# Side-chain swaps in a minibinder against a Nocardioides alpha-1,2-fucosyltransferase

The target is an alpha-1,2-fucosyltransferase from Nocardioides, possibly a single domain of it.

Target sequence: MDRWLPVFGHRAAELVVEPGDVRLTDRRERGLHNEFGPHYDEHVLARFIEGFLEPSGILDPGRVPEALRVTDRDVVVNVRRGDYVTNEANWRSYGFDVDDYLRSALARSVDVGGPIRRILVVSDGIDWCEAHLGWLTDFCEVLDFEDTGQPPEVHLAVLAHAPRLVLANSTFSYWGGYLSAWRSSRPEQVVAPWFHVRTARDGAAWQLDPRWSIVKDIPTGWALPS

Starting binder: GVSMAYDEENDIIYVFFDFDGLKAKVVVDRKKKTIEPFLPPDLYKFFPPDDDEFIKLLLKLVGVDVDDDYNVTIHQMPPSN

The predicted pose of the binder on its target:
């Protein structure tokens, strides 16, 4: 008999022993998956966070390495690289001038939360960030880049524990924002790009909390950089 | 809670989430290397179909280890009771 996989979390259920059956009826609504417009429902989000994510321990402060801990004078900047830049189709769909966005986003963060002491950059492409984002020192007293090789759960914990946050146009980043705002109760200190993907809603993101500080315009627009 | 079932013949893991009536399931086919979440509409809107990193993280949290070559296809379930 094959072993059942472990189930963890403060709210984990007892393992149920039946081979699952995915009925065809579970799939008949598939064509509705591309909903548009603001779809923020904080009650559903809170049930998922409180019922699963918090009990899982992923938000425990001990998951955040000491060097990656921040105060309310610091801003965490999440930069998405990975397959957004290495996959040509993804680049064409998701790409925009990240420097223009970050300049606008950090200006907005200062407007909302005051001067920035430290910027901490968290990225799935931190080497690129170190080579290209040194100009971020124009916006802070201390510029730090996270250590190479941090796993995704550490990145999420860093975002979640950061009350001042600059997001990328990715689902992972948005979950950092949801958790940060849930913990801090200061959603306006989460800065997010208006743009998500070129192929839907003329680029407009639909996942954003409308209480976040949303950067709607950047000088180069959300056009694909040449 | 979270519960799991294993289809030994097809090497498929089923993960069921039920958080105070908010129900979802994820089907992990280890032969095909596919991940198919089935999400209610209220939860689905937070998981765009073109971004799979968070789904893989959630699976890791419950002990289902998947690598980067798994393909994720997210499905919207009908509204549930």
């Amino acid at each position: 008999m094959d072993r059942w996989l472990p189930v963890f979390g403060h709210r984990a259920a007892e393992l149920v022993v039946e081979p699952g059956d995915v009925r065809l009826t579970d799939r008949r609504e598939r064509g509705l998956h591309n909903e548009f417009g603001p779809h923020y429902d904080e009650h559903v989000l809170a049930r998922f966070i409180e019922g699963f994510l918090e009990p899982s321990g992923i938000l425990d402060p001990g998951r955040v390495p000491e060097a990656l801990r921040v105060t309310d004078r610091d801003v965490v900047v999440n930069v998405r690289r990975g397959d957004y830049v290495t996959n040509e189709a993804n680049w064409r769909s998701y790409g925009f001038d990240v420097d223009d966005y970050l300049r606008s986003a950090l200006a907005r963060s200062v407007d909302v939360g005051g001067p920035i002491r430290r910027i901490l950059v968290v990225s799935d492409g931190i080497d690129w960030c170190e080579a290209h984002l040194g100009w971020l020192t124009d916006f802070c007293e201390v510029l730090d880049f996270e250590d190479t090789g941090q796993p995704p759960e550490v990145h999420l914990a860093v975002l979640a524990h950061a009350p001042r946050l600059v997001l990328a146009n990715s689902t992972f980043s948005y979950w950092g924002g949801y958790l940060s705002a849930w913990r801090s109760s200061r959603p306006e200190q989460v800065v997010a790009p208006w743009f998500h993907v070129r192929t839907a809603r003329d680029g407009a993101a639909w996942q954003l909390d409308p209480r976040w500080s949303i950067v709607k315009d950047i000088p180069t627009g959300w056009a694909l950089p040449s | 809670g979270v519960s799991m079932a294993y289809d030994e013949e097809n090497d498929i893991i089923y993960v069921f989430f039920d958080f105070d009536g908010l129900k979802a399931k994820v089907v992990v086919d280890r032969k095909k290397k596919t991940i198919e979440p089935f999400l209610p509409p209220d939860l689905y809107k937070f998981f765009p179909p073109d971004d799979d990193e968070f789904i893989k993280l959630l699976l890791k949290l419950v002990g289902v280890d998947v690598d980067d070559d798994y393909n994720v296809t997210i499905h919207q379930m009908p509204p549930s009771n």

All structures and binding outcomes here are computed predictions, not measurements.

## The second helix and the loops and strand around it

The first candidate applies E53D to the starting binder, whose second helix rests Glu53 against target Phe172. Predicted binding is about tied, so the starting binder remains the working design. The shorter Asp only grazes Phe172, suggesting that this contact contributes little.

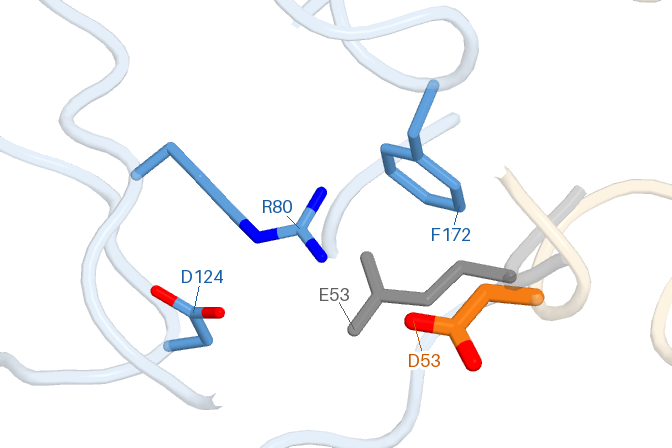
E53D near target Arg80, Asp124 and Phe172, with the old side chain gray, the new one orange and target residues blue. The close-ups each come from a single predicted structure, whose polar contacts are dashed; some don't hold up in repeat predictions, and the text doesn't count them.

G63F replaces a loop glycine that brushes target Leu5 and Pro6. This candidate is expected to bind less well than the working design. Phe63 reaches target Trp4, but the binder shifts and its Phe19 leaves target Phe48. The added bulk may disturb more packing than it supplies.

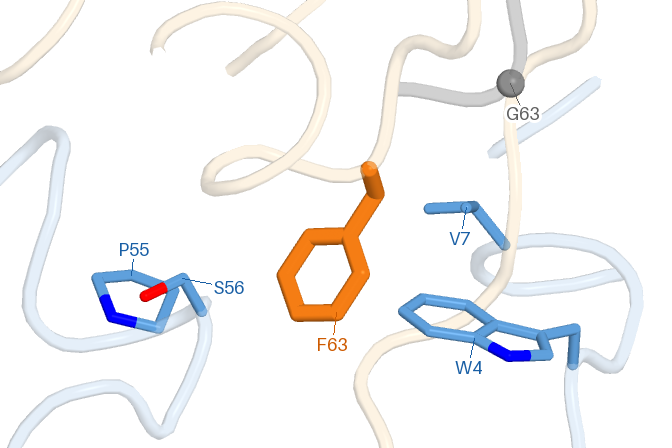
G63F with target Trp4, Val7, Pro55 and Ser56, the old binder superposed on the new pose.

F38K changes a fourth-strand residue that lies against target Asp26. The swap is predicted to weaken binding. Despite its complementary charge, Lys38 finds no stable partner, and the binder shifts away from target Val22 and Tyr94. The ring may help seat this strand.

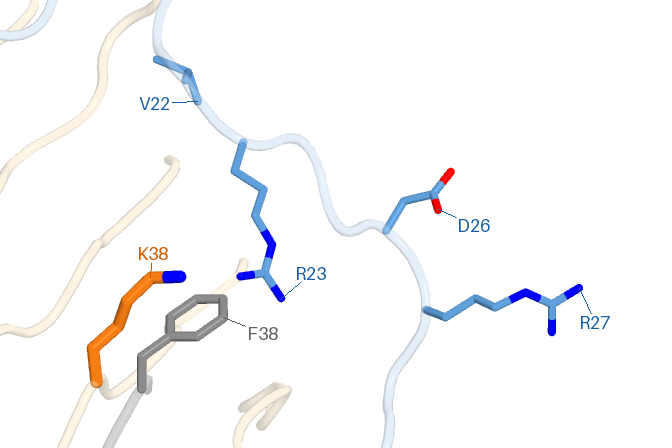
F38K with target Val22, Arg23, Asp26 and Arg27.

F47Q alters the loop between the binder's helices, where Phe47 touches target Trp175. The model estimates little change in binding, and the swap is not kept. In a different pose, Gln47 hydrogen-bonds to target Tyr40, perhaps offsetting the lost aromatic contact.

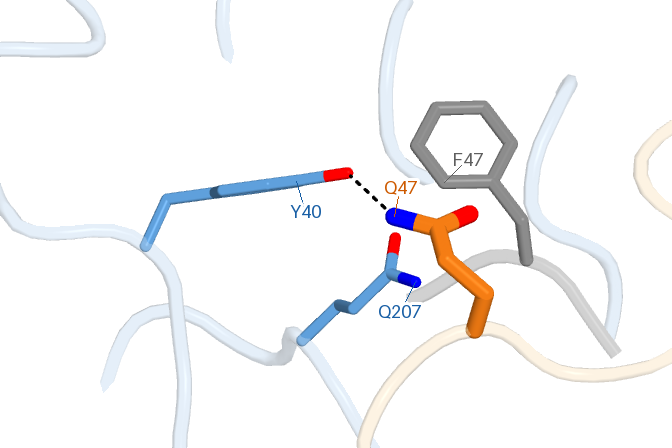
F47Q with target Tyr40 and Gln207, the old binder superposed on the new pose.

## The hydrophobic face and the adjoining strands

L58E puts a charge in the second helix, where Leu58 meets target Phe48 and Phe52. The predicted advantage goes to the working design. Glu58 touches target Phe52 and Leu53 and hydrogen-bonds to Ser56, but loses Phe48. One hydrogen bond probably cannot repay placing a carboxylate among nonpolar residues.

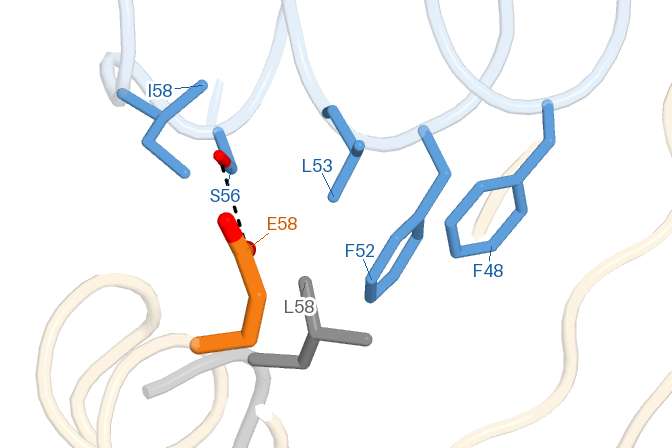
L58E with target Phe48, Phe52, Leu53, Ser56 and Ile58.

F54S acts one helical turn earlier, where Phe54 lies against target Leu156 and Trp175. Binding is expected to fall far short of the working design's. No reliable pose emerges, so new contacts cannot be assigned. A small polar serine plausibly leaves this hydrophobic site unfilled.

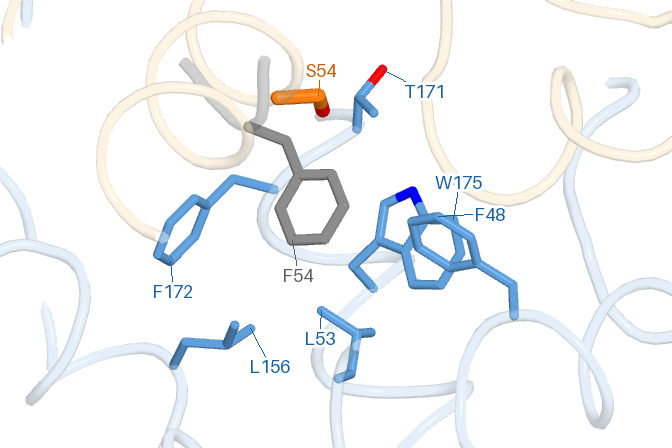
F54S with target Leu156, Phe172 and Trp175, the candidate superposed on the earlier design's pose.

K25L changes a third-strand lysine that skims target Asp21 and Val22. The predicted effect is weaker binding. Leu25 settles against Val22, while binder Tyr14 loses that residue and binder Pro48 loses target Trp206 and Gln207. The local gain seems to cost contacts elsewhere as the binder shifts.

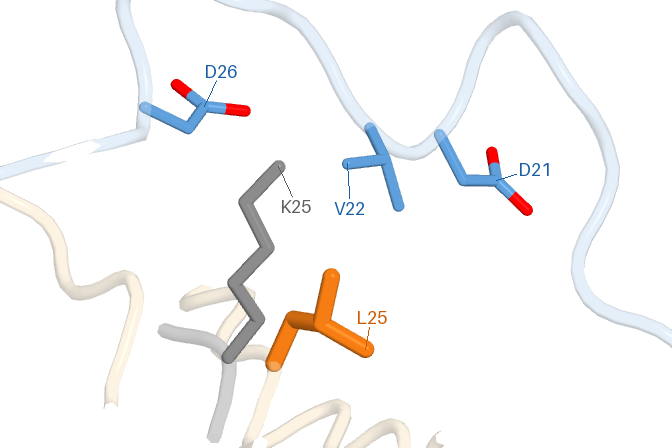
K25L with target Asp21, Val22 and Asp26.

F54P again replaces the ring contacting target Leu156 and Trp175. The model estimates diminished binding. Pro54 keeps Trp175 and touches target Thr171 but misses Leu156, and binder Asp51 loses its salt bridge to target Arg80. Proline is probably too short here and may also distort the helix.

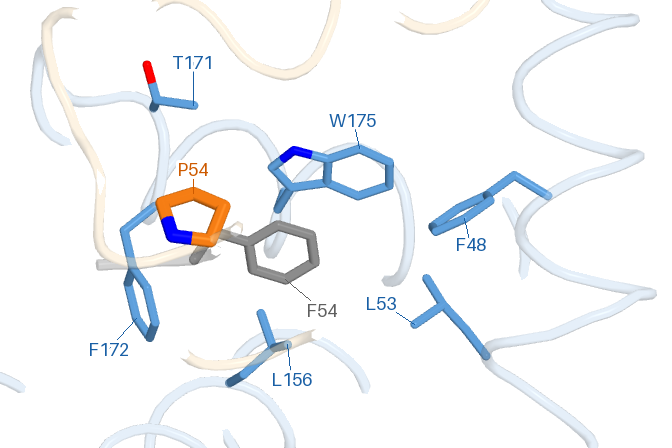
F54P with target Leu156, Thr171, Phe172 and Trp175.

K25M/G63S changes two light contacts, those of Lys25 with target Asp21 and Val22 and of Gly63 with target Leu5 and Pro6. The working design has the advantage in predicted binding. The binder docks differently, with Met25 on target Trp4 and Ser63 lacking a consistent partner. Neither swap can be blamed alone.

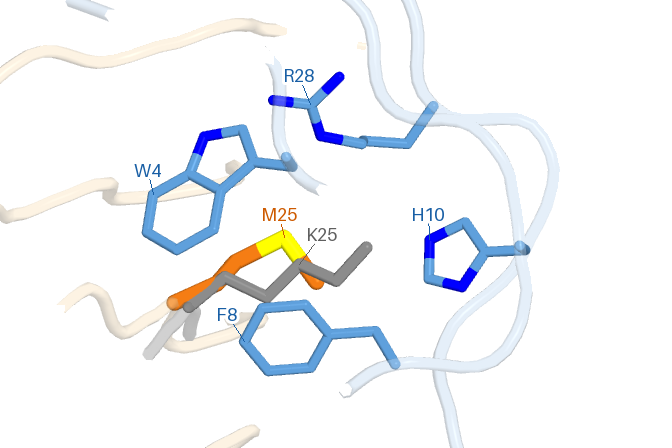
K25M with target Trp4, Phe8, His10 and Arg28, the old binder superposed on the new pose.

A5H/L58P replaces first-strand Ala5, which has no persistent target contact, and Leu58, which touches target Phe48 and Phe52. This candidate is expected to bind much more weakly than the working design. Its placement is too uncertain to interpret. Proline could break the second helix, although His5 may also contribute.

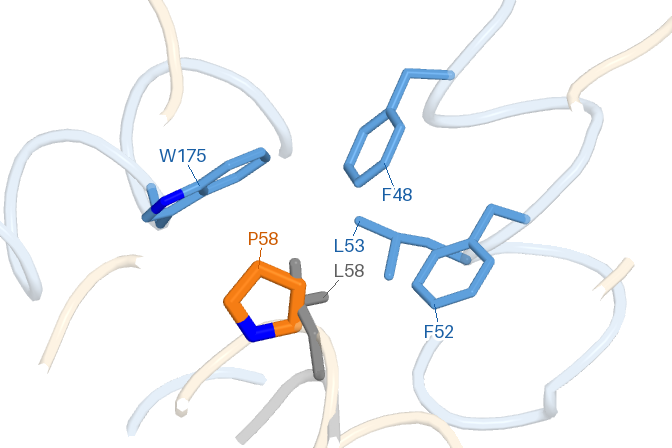
L58P with target Phe48, Phe52, Leu53 and Trp175.

Y6Q/F38Y changes two strand residues, Tyr6 against target Trp4 and Phe38 against target Asp26. Predicted binding stays about the same, and the working design stands. Gln6 has no regular partner, and Tyr38 just brushes target Leu24. Both original contacts therefore seem dispensable, so the predicted cost of F38K may reflect losing the ring itself or adding charge.

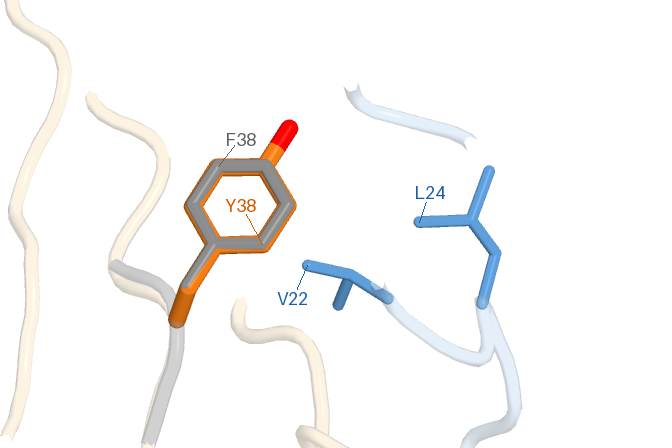
F38Y with target Val22 and Leu24, the old binder superposed on the new pose.

E8M/V62D replaces Glu8, a loop residue with no lasting target contact, and Val62, which meets target Phe52 from the second helix. The model estimates reduced binding. Met8 grazes target Arg3, Asp62 retains little contact with Phe52, and binder Leu58 loses target Phe48. Charge beside the aromatic patch is a plausible cause, though the swaps are not separated.

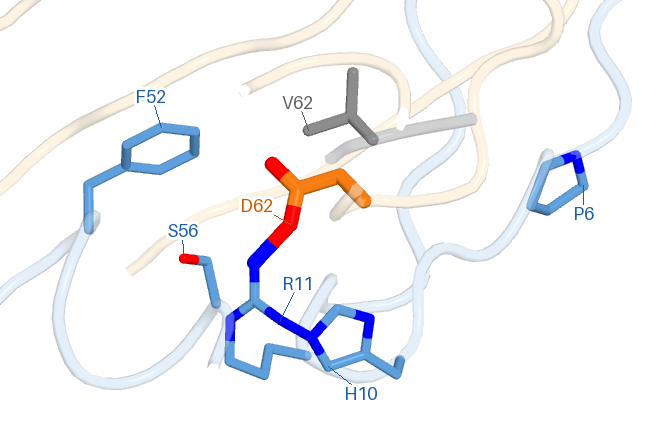
V62D with target Pro6, His10, Arg11, Phe52 and Ser56.

## The two helices

K45D/L58M changes first-helix Lys45, which hydrogen-bonds to the backbone of target His39, and Leu58, which contacts target Phe48 and Phe52. The predicted advantage goes to the candidate, which becomes the working design. Asp45 both hydrogen-bonds to His39 and lies against it, while Met58 keeps both phenylalanines. Closer contact with the histidine or a more adaptable nonpolar side chain could explain the gain.

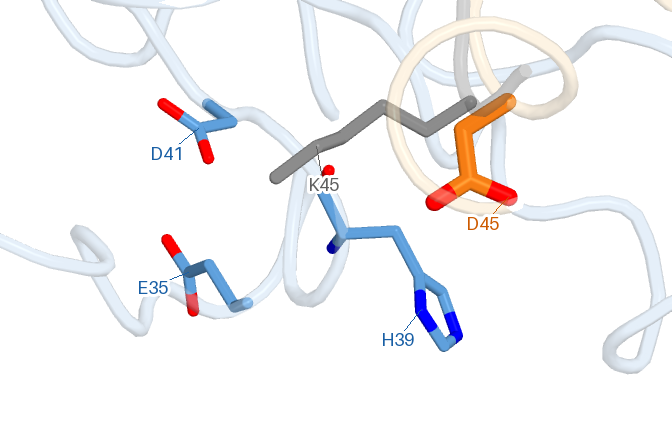
K45D with target Glu35, His39 and Asp41.

D51V/F54L replaces Asp51, salt-bridged to target Arg80, and Phe54, now touching target Leu156, Phe172 and Trp175. Binding is expected to drop far below the working design's. Val51 meets target Thr171, Leu54 retains only Trp175, and binder Asp45 loses target His39. Leucine may lack the reach to fill the site, but the effect of Val51 cannot be separated.

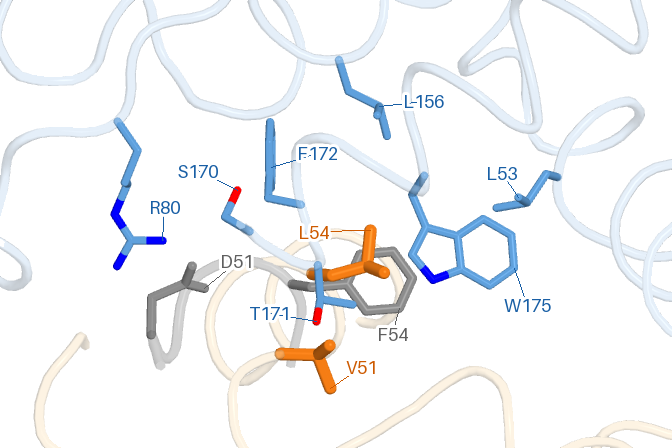
D51V/F54L with target Arg80, Leu156, Thr171, Phe172 and Trp175.

F54M places methionine where Phe54 contacts target Leu156, Phe172 and Trp175. The swap is predicted to strengthen binding and is carried forward. Met54 keeps these partners, and binder Met58 gains target Leu53 and Trp175. A long, flexible side chain appears to span the site, as the shorter replacements do not, while letting the helix settle more closely.

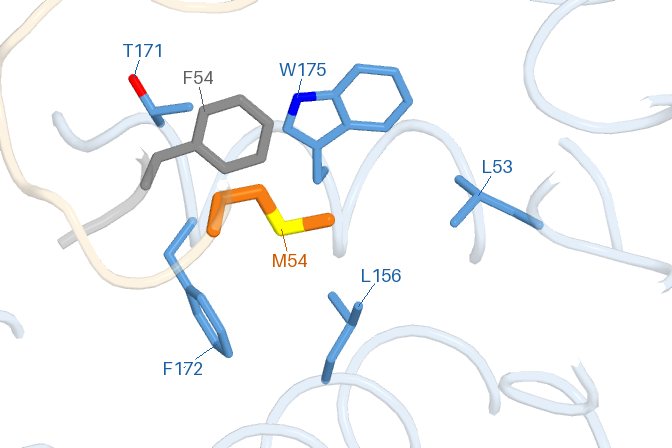
F54M with target Leu53, Leu156, Phe172 and Trp175.

## The junction of the central loop and second helix

D51S removes the carboxylate that pairs with target Arg80 at the start of the second helix. The model estimates improved binding, and this candidate becomes the working design. Ser51 only brushes target Thr171, and binder Asp50 loses some packing as the pose shifts. The contacts do not explain the gain, but they suggest that the salt bridge is dispensable.

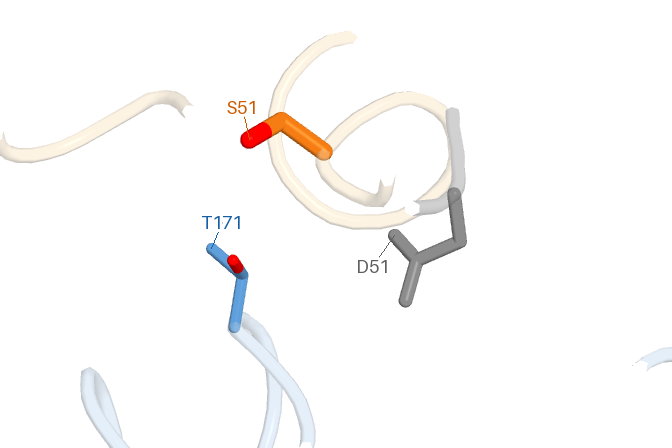
D51S with target Thr171, the old binder superposed on the new pose.

D50E lengthens a loop residue that hydrogen-bonds to target Tyr84, Thr171 and His196 and lies against Tyr94. Predicted binding favors the working design, which is retained. Glu50 keeps His196 and Tyr94 but loses the bonds to Tyr84 and Thr171, including the one to the Thr171 backbone. The extra methylene probably moves the carboxylate out of register.

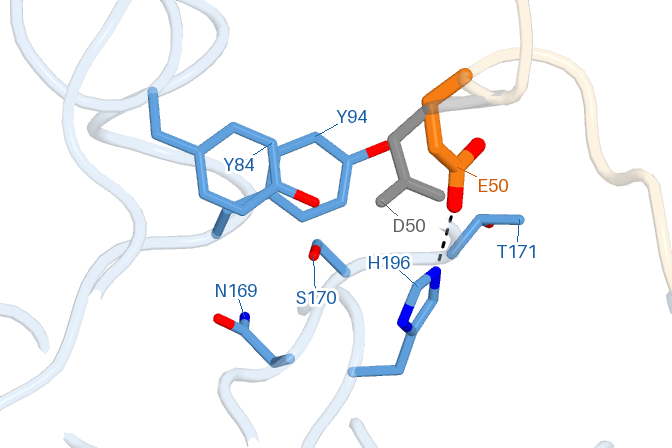
D50E with target Tyr84, Tyr94, Thr171 and His196.

## The interface as a whole

The best design carries K45D/D51S/F54M/L58M. Its interface is modelled with confidence, and it is predicted to bind far better than the starting binder.

Final binder: GVSMAYDEENDIIYVFFDFDGLKAKVVVDRKKKTIEPFLPPDLYDFFPPDSDEMIKLMLKLVGVDVDDDYNVTIHQMPPSN

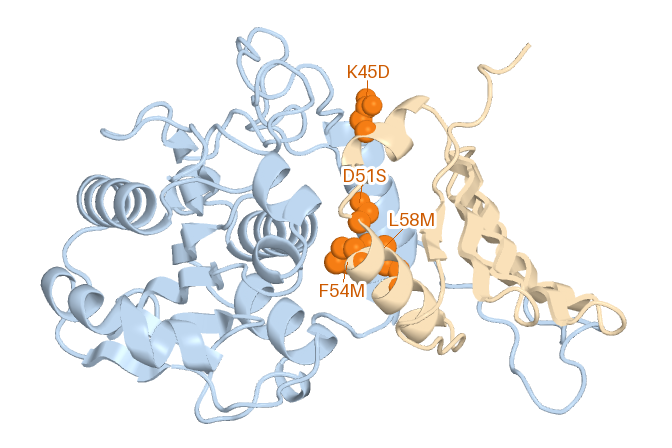
The final complex, with the target pale blue, the binder pale orange and side chains that differ from the start shown as orange spheres.

The predictions favor a continuous nonpolar face against the target's helices. Binder position 54 does best with methionine spanning target Leu156, Phe172 and Trp175. Position 58 suits leucine or methionine against target Phe48 and Phe52. Binder Phe17, Phe19, Leu61 and Val62 also cover Phe52, and binder Phe46 meets target Tyr40, Trp175 and Tyr178, though of these only Val62 is varied.

Around that face, the predictions favor short polar side chains: Asp50 for hydrogen bonds to target Tyr84, Thr171 and His196, serine at 51, and Asp45 at target His39, the last tested only alongside Met58. Binder positions 47 and 53 tolerate the swaps tried.

They disfavor shorter side chains at 54, charge at 58 and probably 62, proline in the second helix, a longer acid at 50 and lysine at 38. Added hydrophobic contacts at binder positions 25 and 63 are also best avoided, since they come with displaced poses and weaker predicted binding.